The target is the Fic domain toxin component of a toxin-antitoxin system from Leptospira interrogans.

Target sequence: MNQKLFQSIEGKKKELDRLRPLSKSILEKLREQFFLEWTYNSNAIEGNTLSLHETDLVLRQGITIGNKSLREHFEVLNHKEGIDFIENTIKKKKIFPSI

Starting nanobody (VHH), numbered sequentially along the chain: EVQLVESGGGLVQPGRSLTLSCAASGFTVSIALSGWYRQAPGKQRELVAAIGRDGTDYADSVKGRFTISRDNAKNSIYLQMNSLRPEDTALYYCAAVVPRGTPRLYWGQGTQVTVSS

Nothing here is measured experimentally; all structures and effects on binding are a model's predictions.

## Mutant 1: R104→W

The substitution R104→W replaces a binder CDR3 arginine that only grazes target L77. The mutant ranks worse than the starting design, which remains the parent. The tryptophan cannot be placed reliably, so no contacts explain the loss, though its rigid ring may be hard to accommodate.

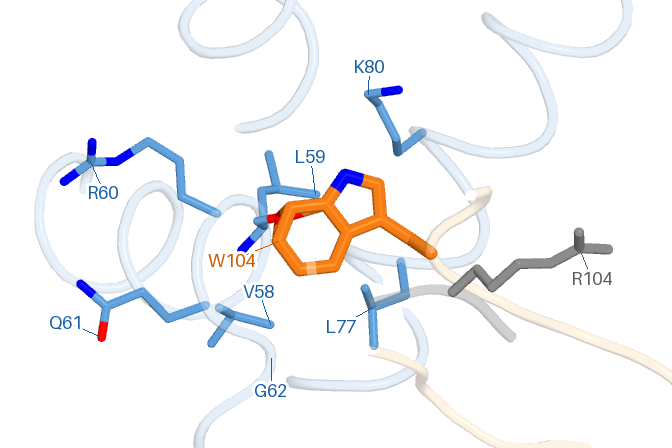
R104→W near target L59, Q61 and L77, with the old side chain in gray, the new one in orange and target residues in blue. Dashes in these pictures mark polar contacts in a single prediction; the discussion ignores those that don't recur across predictions.

## Mutant 2: G55→N and D57→E

Two substitutions alter CDR2: G55→N, at a glycine that brushes target L70, and D57→E, at an aspartate that lies against L70 and hydrogen-bonds to its backbone. The pair gives a predicted gain and becomes the parent. Binder N55 now rests on target L70, while E57 keeps the aspartate's contacts and also reaches target S69. Longer side chains probably cover this patch more fully, but their contributions cannot be separated.

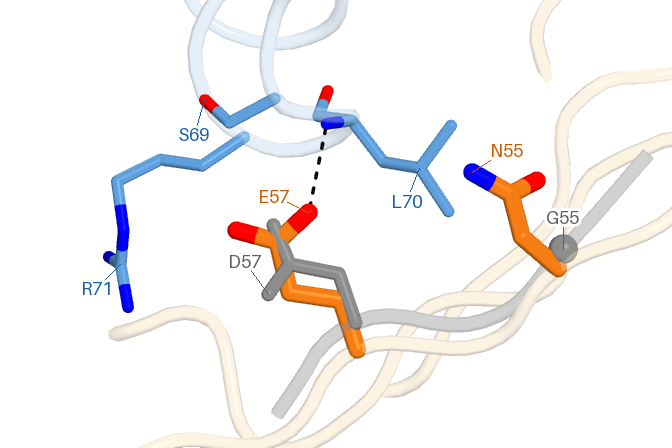
D57→E and G55→N beside target S69, L70 and R71.

## Mutant 3: R100→G

R100→G removes a CDR3 side chain that has no lasting contact with the target. This mutant is expected to be a stronger binder and is carried forward. The backbone of G100 forms a hydrogen bond with that of target Q61. Glycine can adopt conformations that are unfavorable for other residues, which may let the loop turn to make this bond.

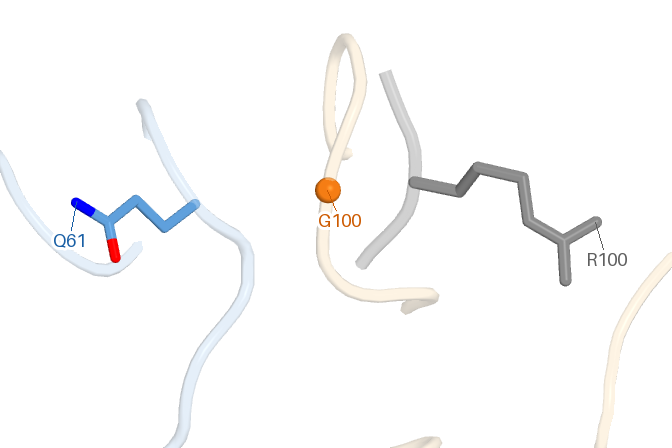
R100→G with target Q61.

## Mutant 4: R104→L

R104→L puts an aliphatic side chain in place of the CDR3 arginine at the edge of target L77. The ranking is essentially unchanged, and the parent is kept. The leucine meets target L59, Q61, G62 and L77, and binder V97 reaches G62, but binder L33, A50 and P103 lose contact with target T64, F74 and L59, respectively. These changes appear to cancel.

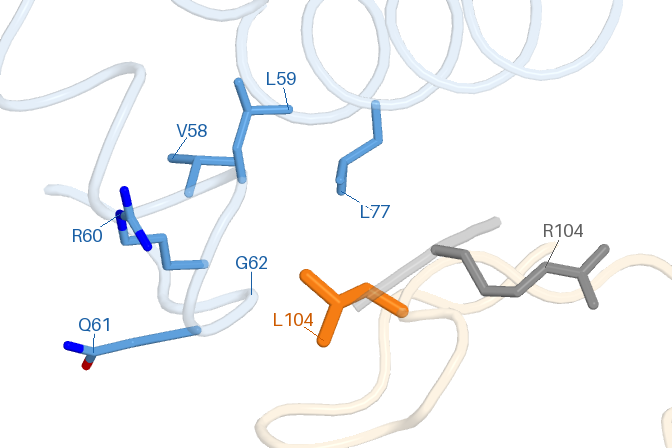
R104→L among target L59, Q61, G62 and L77.

## Mutant 5: A50→Y

A50→Y enlarges a CDR2 alanine that sits against target L70 and F74. The result is a large predicted loss, so alanine stays. The model finds no dependable binding arrangement. A likely reason is that the space suits a methyl group and cannot take an aromatic ring.

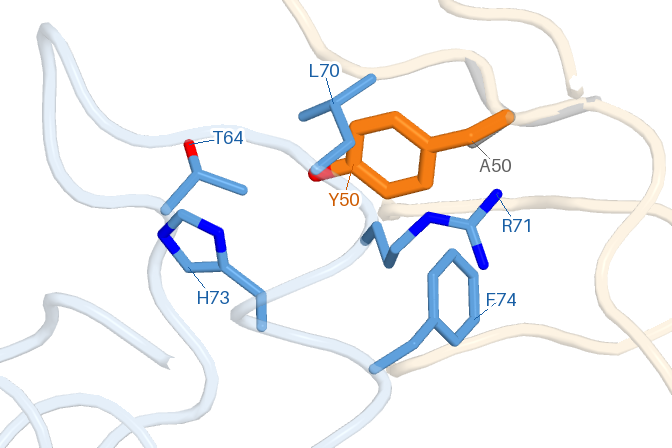
A50→Y, laid onto the parent's pose, with target L70, H73 and F74.

## Mutant 6: G35→H and T56→L

G35→H in CDR1 is combined with T56→L in CDR2; the original residues make only marginal contact with target F74 and L70, respectively. The mutant ranks far worse than the parent and is set aside. Its position on the target is uncertain. Histidine may crowd target F74, although an effect of the leucine cannot be excluded.

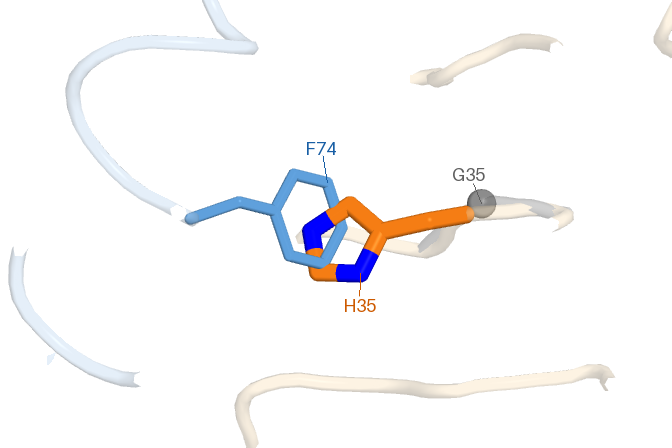
G35→H, superimposed on the parent's pose, next to target F74.

## Mutant 7: P103→N

P103→N introduces a polar amide where a CDR3 proline lies along target L59, R60, Q61 and G62. A much weaker binder is expected, and proline is retained. The asparagine hydrogen-bonds to the backbone of target R60 and still meets Q61 and G62, but leaves L59. Binder V97 also loses target F74, and G100 loses its bond to Q61. The new hydrogen bond seems a poor exchange for nonpolar packing and the parent's loop shape.

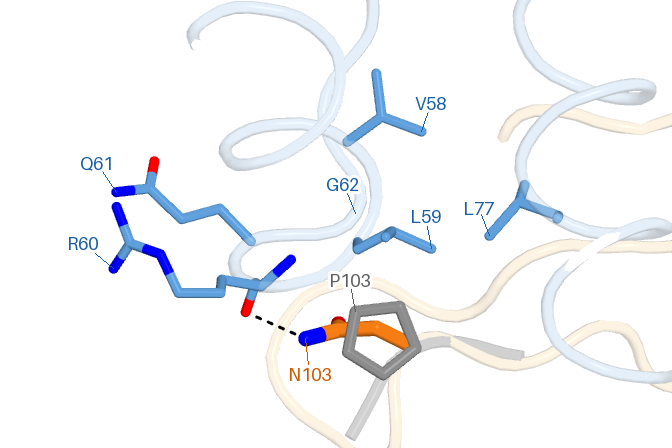
P103→N alongside target L59, R60, Q61 and G62.

## Mutant 8: L33→M and G52→Y

L33→M changes a CDR1 leucine nestled among target T64, L70, H73 and F74, and G52→Y changes a CDR2 glycine that skims L70. Together they cause a large predicted loss, and neither is kept. Binder Y52 contacts target T64 and L70, while M33 keeps the leucine's partners except T64. Binder N55 parts from L70, and the bond from G100 to target Q61 disappears. The tyrosine may displace its neighbors, but methionine could also contribute.

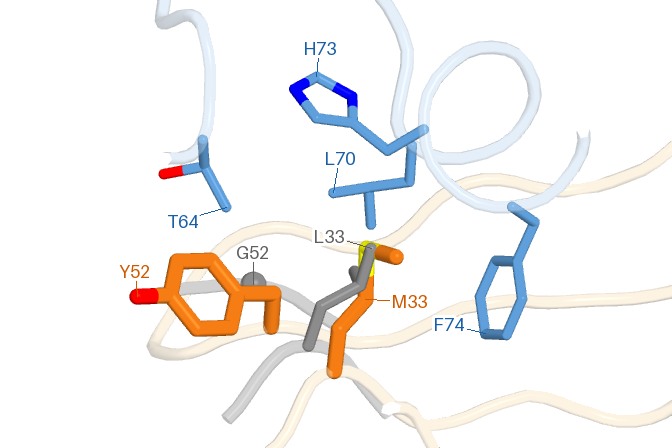
L33→M and G52→Y with target T64, L70, H73 and F74.

## Mutant 9: L33→I and P99→H

Here L33→I alters the CDR1 contact with target T64, L70, H73 and F74, while P99→H replaces a CDR3 proline resting on target G62. The mutant ranks far worse, leaving the parent in place. Both new residues keep the same partners, so their own contacts do not explain the result. Hydrogen bonds from binder Y37 to target N78 and from binder G100 to target Q61 are lost, suggesting a shift in loop shape or seating.

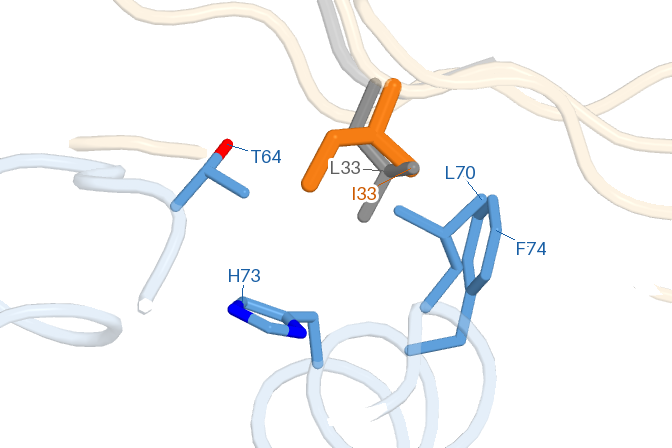
L33→I among target T64, L70, H73 and F74.

## Mutant 10: P103→V

P103→V places a small branched side chain at the CDR3 position that contacts target L59, R60, Q61 and G62. It ranks better and becomes the new parent. Valine keeps L59, Q61 and G62 but gives up R60, so the predicted gain does not come from additional partners. Unlike asparagine, it preserves a compact nonpolar surface, and it may fit with less backbone constraint than proline.

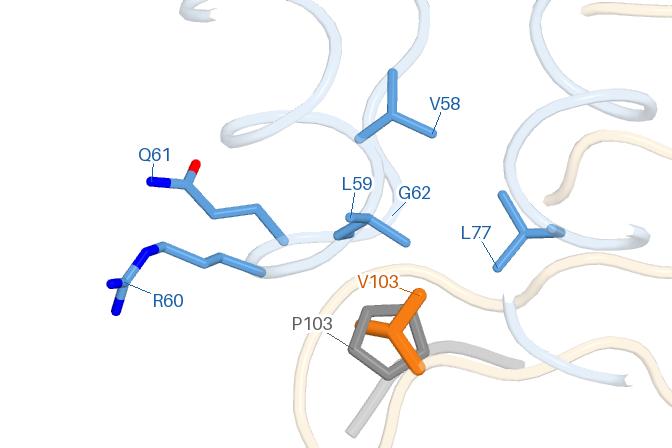
P103→V beside target L59, R60, Q61 and G62.

## Mutant 11: G35→L

G35→L, made alone, adds a hydrophobic side chain to the CDR1 glycine that just reaches target F74. The predicted loss is large, and glycine is kept. No well-defined complex emerges. Taken with mutant 6, this suggests too little room near F74 for a bulky residue, whether polar or nonpolar.

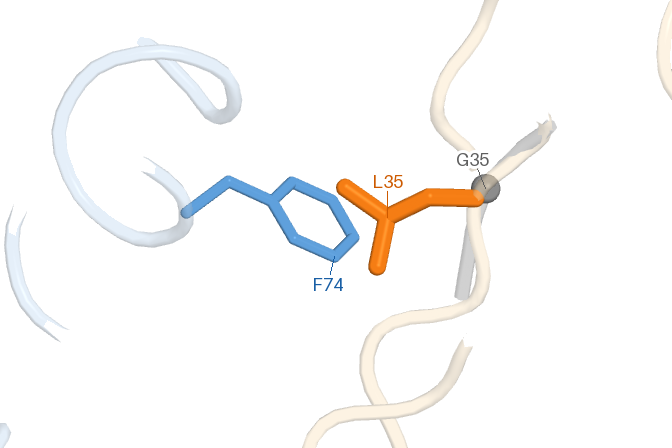
G35→L, overlaid on the parent's pose, with target F74.

## Mutant 12: V97→A and V103→G

V97→A and V103→G trim two CDR3 valines, the first touching target F74 and L77, the second target L59, Q61 and G62. The mutant is expected to bind much more weakly and is not retained. Binder A97 only grazes target L77, and G103 makes faint contact with target V58, L59 and L77. Lost hydrophobic packing is the probable cause, with each substitution's share unknown.

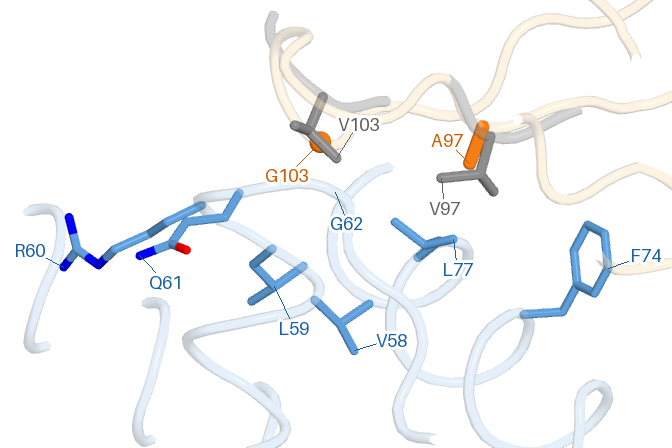
V103→G and V97→A near target V58, L59, F74 and L77.

## Mutant 13: N55→D and V103→L

N55→D adds a negative charge where CDR2 meets target L70, and V103→L lengthens the CDR3 side chain facing target L59, Q61 and G62. This combination ranks far worse and is dropped. The modelled complex is too uncertain to assign contacts. Either a carboxylate beside nonpolar L70 or excess length at binder position 103 could be responsible.

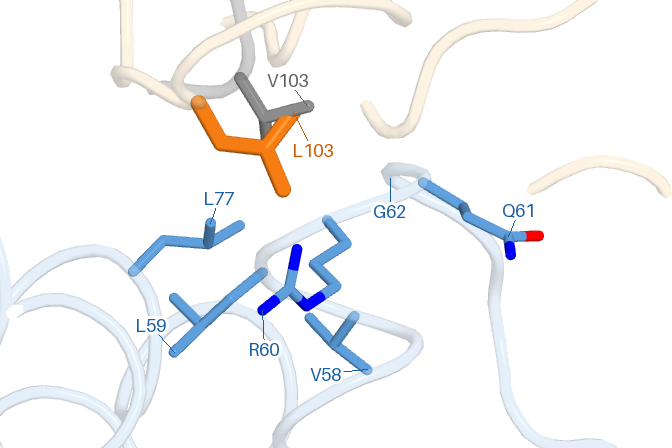
V103→L with target L59, Q61 and G62.

## Mutant 14: V97→I

V97→I slightly extends the CDR3 valine lying against target F74 and L77. No clear change in binding is predicted, so the parent stands. Isoleucine retains both contacts and adds target G62 and H73, while binder A50 loses F74. The site apparently tolerates the extra carbon without profiting from it.

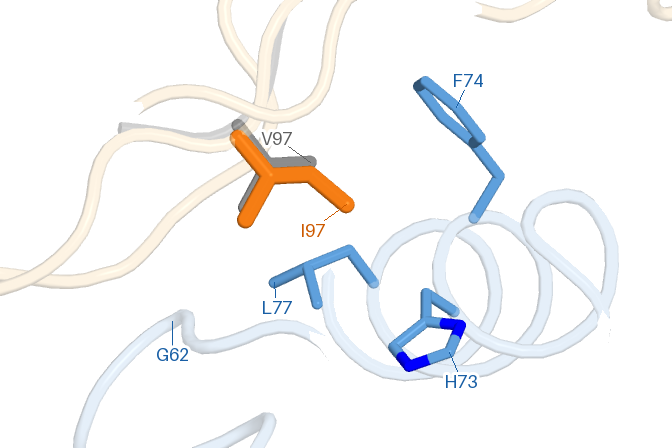
V97→I among target G62, H73, F74 and L77.

## Mutant 15: E57→D and P99→G

E57→D shortens the CDR2 glutamate, which in this parent contacts target S69 and L70 and hydrogen-bonds to the backbones of L70 and R71. P99→G removes the CDR3 proline on target G62. The outcome is a predicted loss, and neither substitution is adopted. Binder D57 keeps only its packing against L70, G99 has no stable contact, and G100 no longer bonds to target Q61. Shorter reach and a looser CDR3 are both plausible causes.

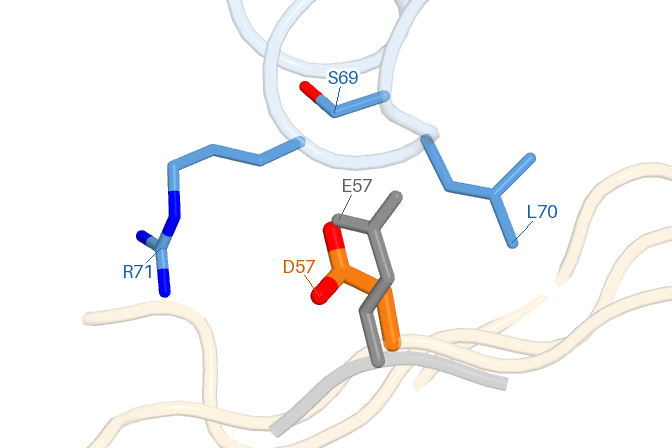
E57→D beside target S69, L70 and R71.

## Mutant 16: G52→N and L105→I

G52→N modifies the CDR2 glycine at the fringe of target L70, and L105→I modifies a CDR3 leucine set against target F74, L77 and N78. The mutant ranks about level with the parent, which is retained. Binder N52 hydrogen-bonds to target T64 and rests on L70, I105 keeps the leucine's partners, and V97 gains G62. Binder L33, A50 and N55 lose target H73, F74 and L70, respectively, which may offset the additions.

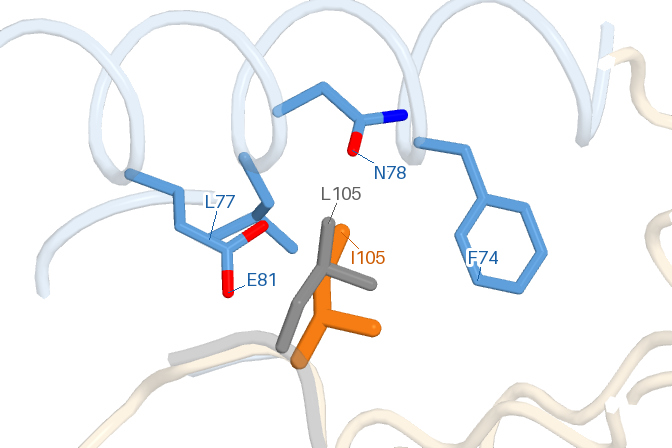
L105→I near target F74, L77, N78 and E81.

## Mutant 17: V103→Q

V103→Q exchanges the CDR3 valine on target L59, Q61 and G62 for a longer, polar residue. A large predicted loss follows, and valine stays. Glutamine contacts L59 and hydrogen-bonds to its backbone, but leaves Q61 and G62. As with asparagine, binder V97 loses target F74 and G100 loses its bond to Q61. An amide here seems to draw the loop into a less favorable arrangement.

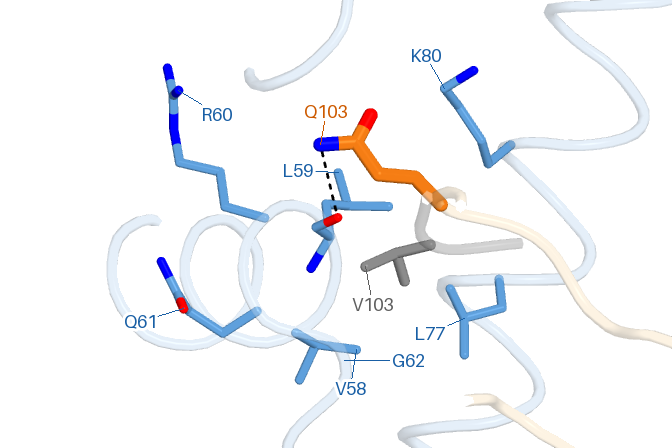
V103→Q alongside target L59, R60, Q61 and G62.

## Mutant 18: S34→N

S34→N enlarges a CDR1 serine that scarcely meets target F74. The predicted effect is neutral, and the substitution is not carried forward. Asparagine is equally peripheral to F74, although binder V97 picks up target G62. This side chain probably contributes little to the interface.

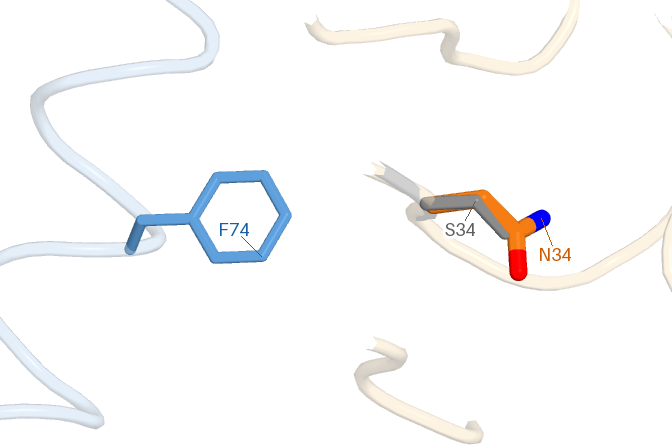
S34→N with target F74.

## Final design

The best design overall is mutant 10, carrying G55→N, D57→E, R100→G and P103→V. It ranks far better than the starting nanobody, and its interface is predicted with moderate confidence.

Final sequence: EVQLVESGGGLVQPGRSLTLSCAASGFTVSIALSGWYRQAPGKQRELVAAIGRDNTEYADSVKGRFTISRDNAKNSIYLQMNSLRPEDTALYYCAAVVPGGTVRLYWGQGTQVTVSS

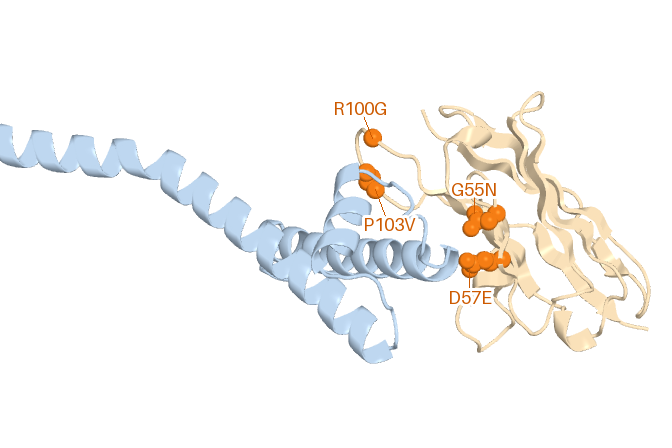
The whole final complex, with the target in pale blue, the binder in pale orange and side chains that differ from the start as orange spheres.

## What the predictions favor

The predictions favor a close-fitting hydrophobic surface over the target's helical residues L70, F74 and L77. Binder L33, A50, V97 and L105 supply it together with framework Y37 and L47. At its edge, binder Y37 and W107 hydrogen-bond to target N78 and E81, respectively. Isoleucine is tolerated at binder position 97 and, alongside G52→N, at 105. In CDR2, N55 and E57 are favored as a pair, with the glutamate reaching the backbone of target L70 and R71.

Along target L59 to G62, the preferred CDR3 has P99, a glycine at 100 and a compact nonpolar residue at 103, where valine ranks highest. The backbone hydrogen bond between binder G100 and target Q61 appears worth preserving, since the mutants seen to lose it all rank worse.

The predictions disfavor bulky residues at binder positions 35 and 50, amides at 103, tryptophan at 104, and shrinking 97 and 103 together. Additional contacts tend to bring no predicted benefit when they displace existing ones elsewhere in the interface.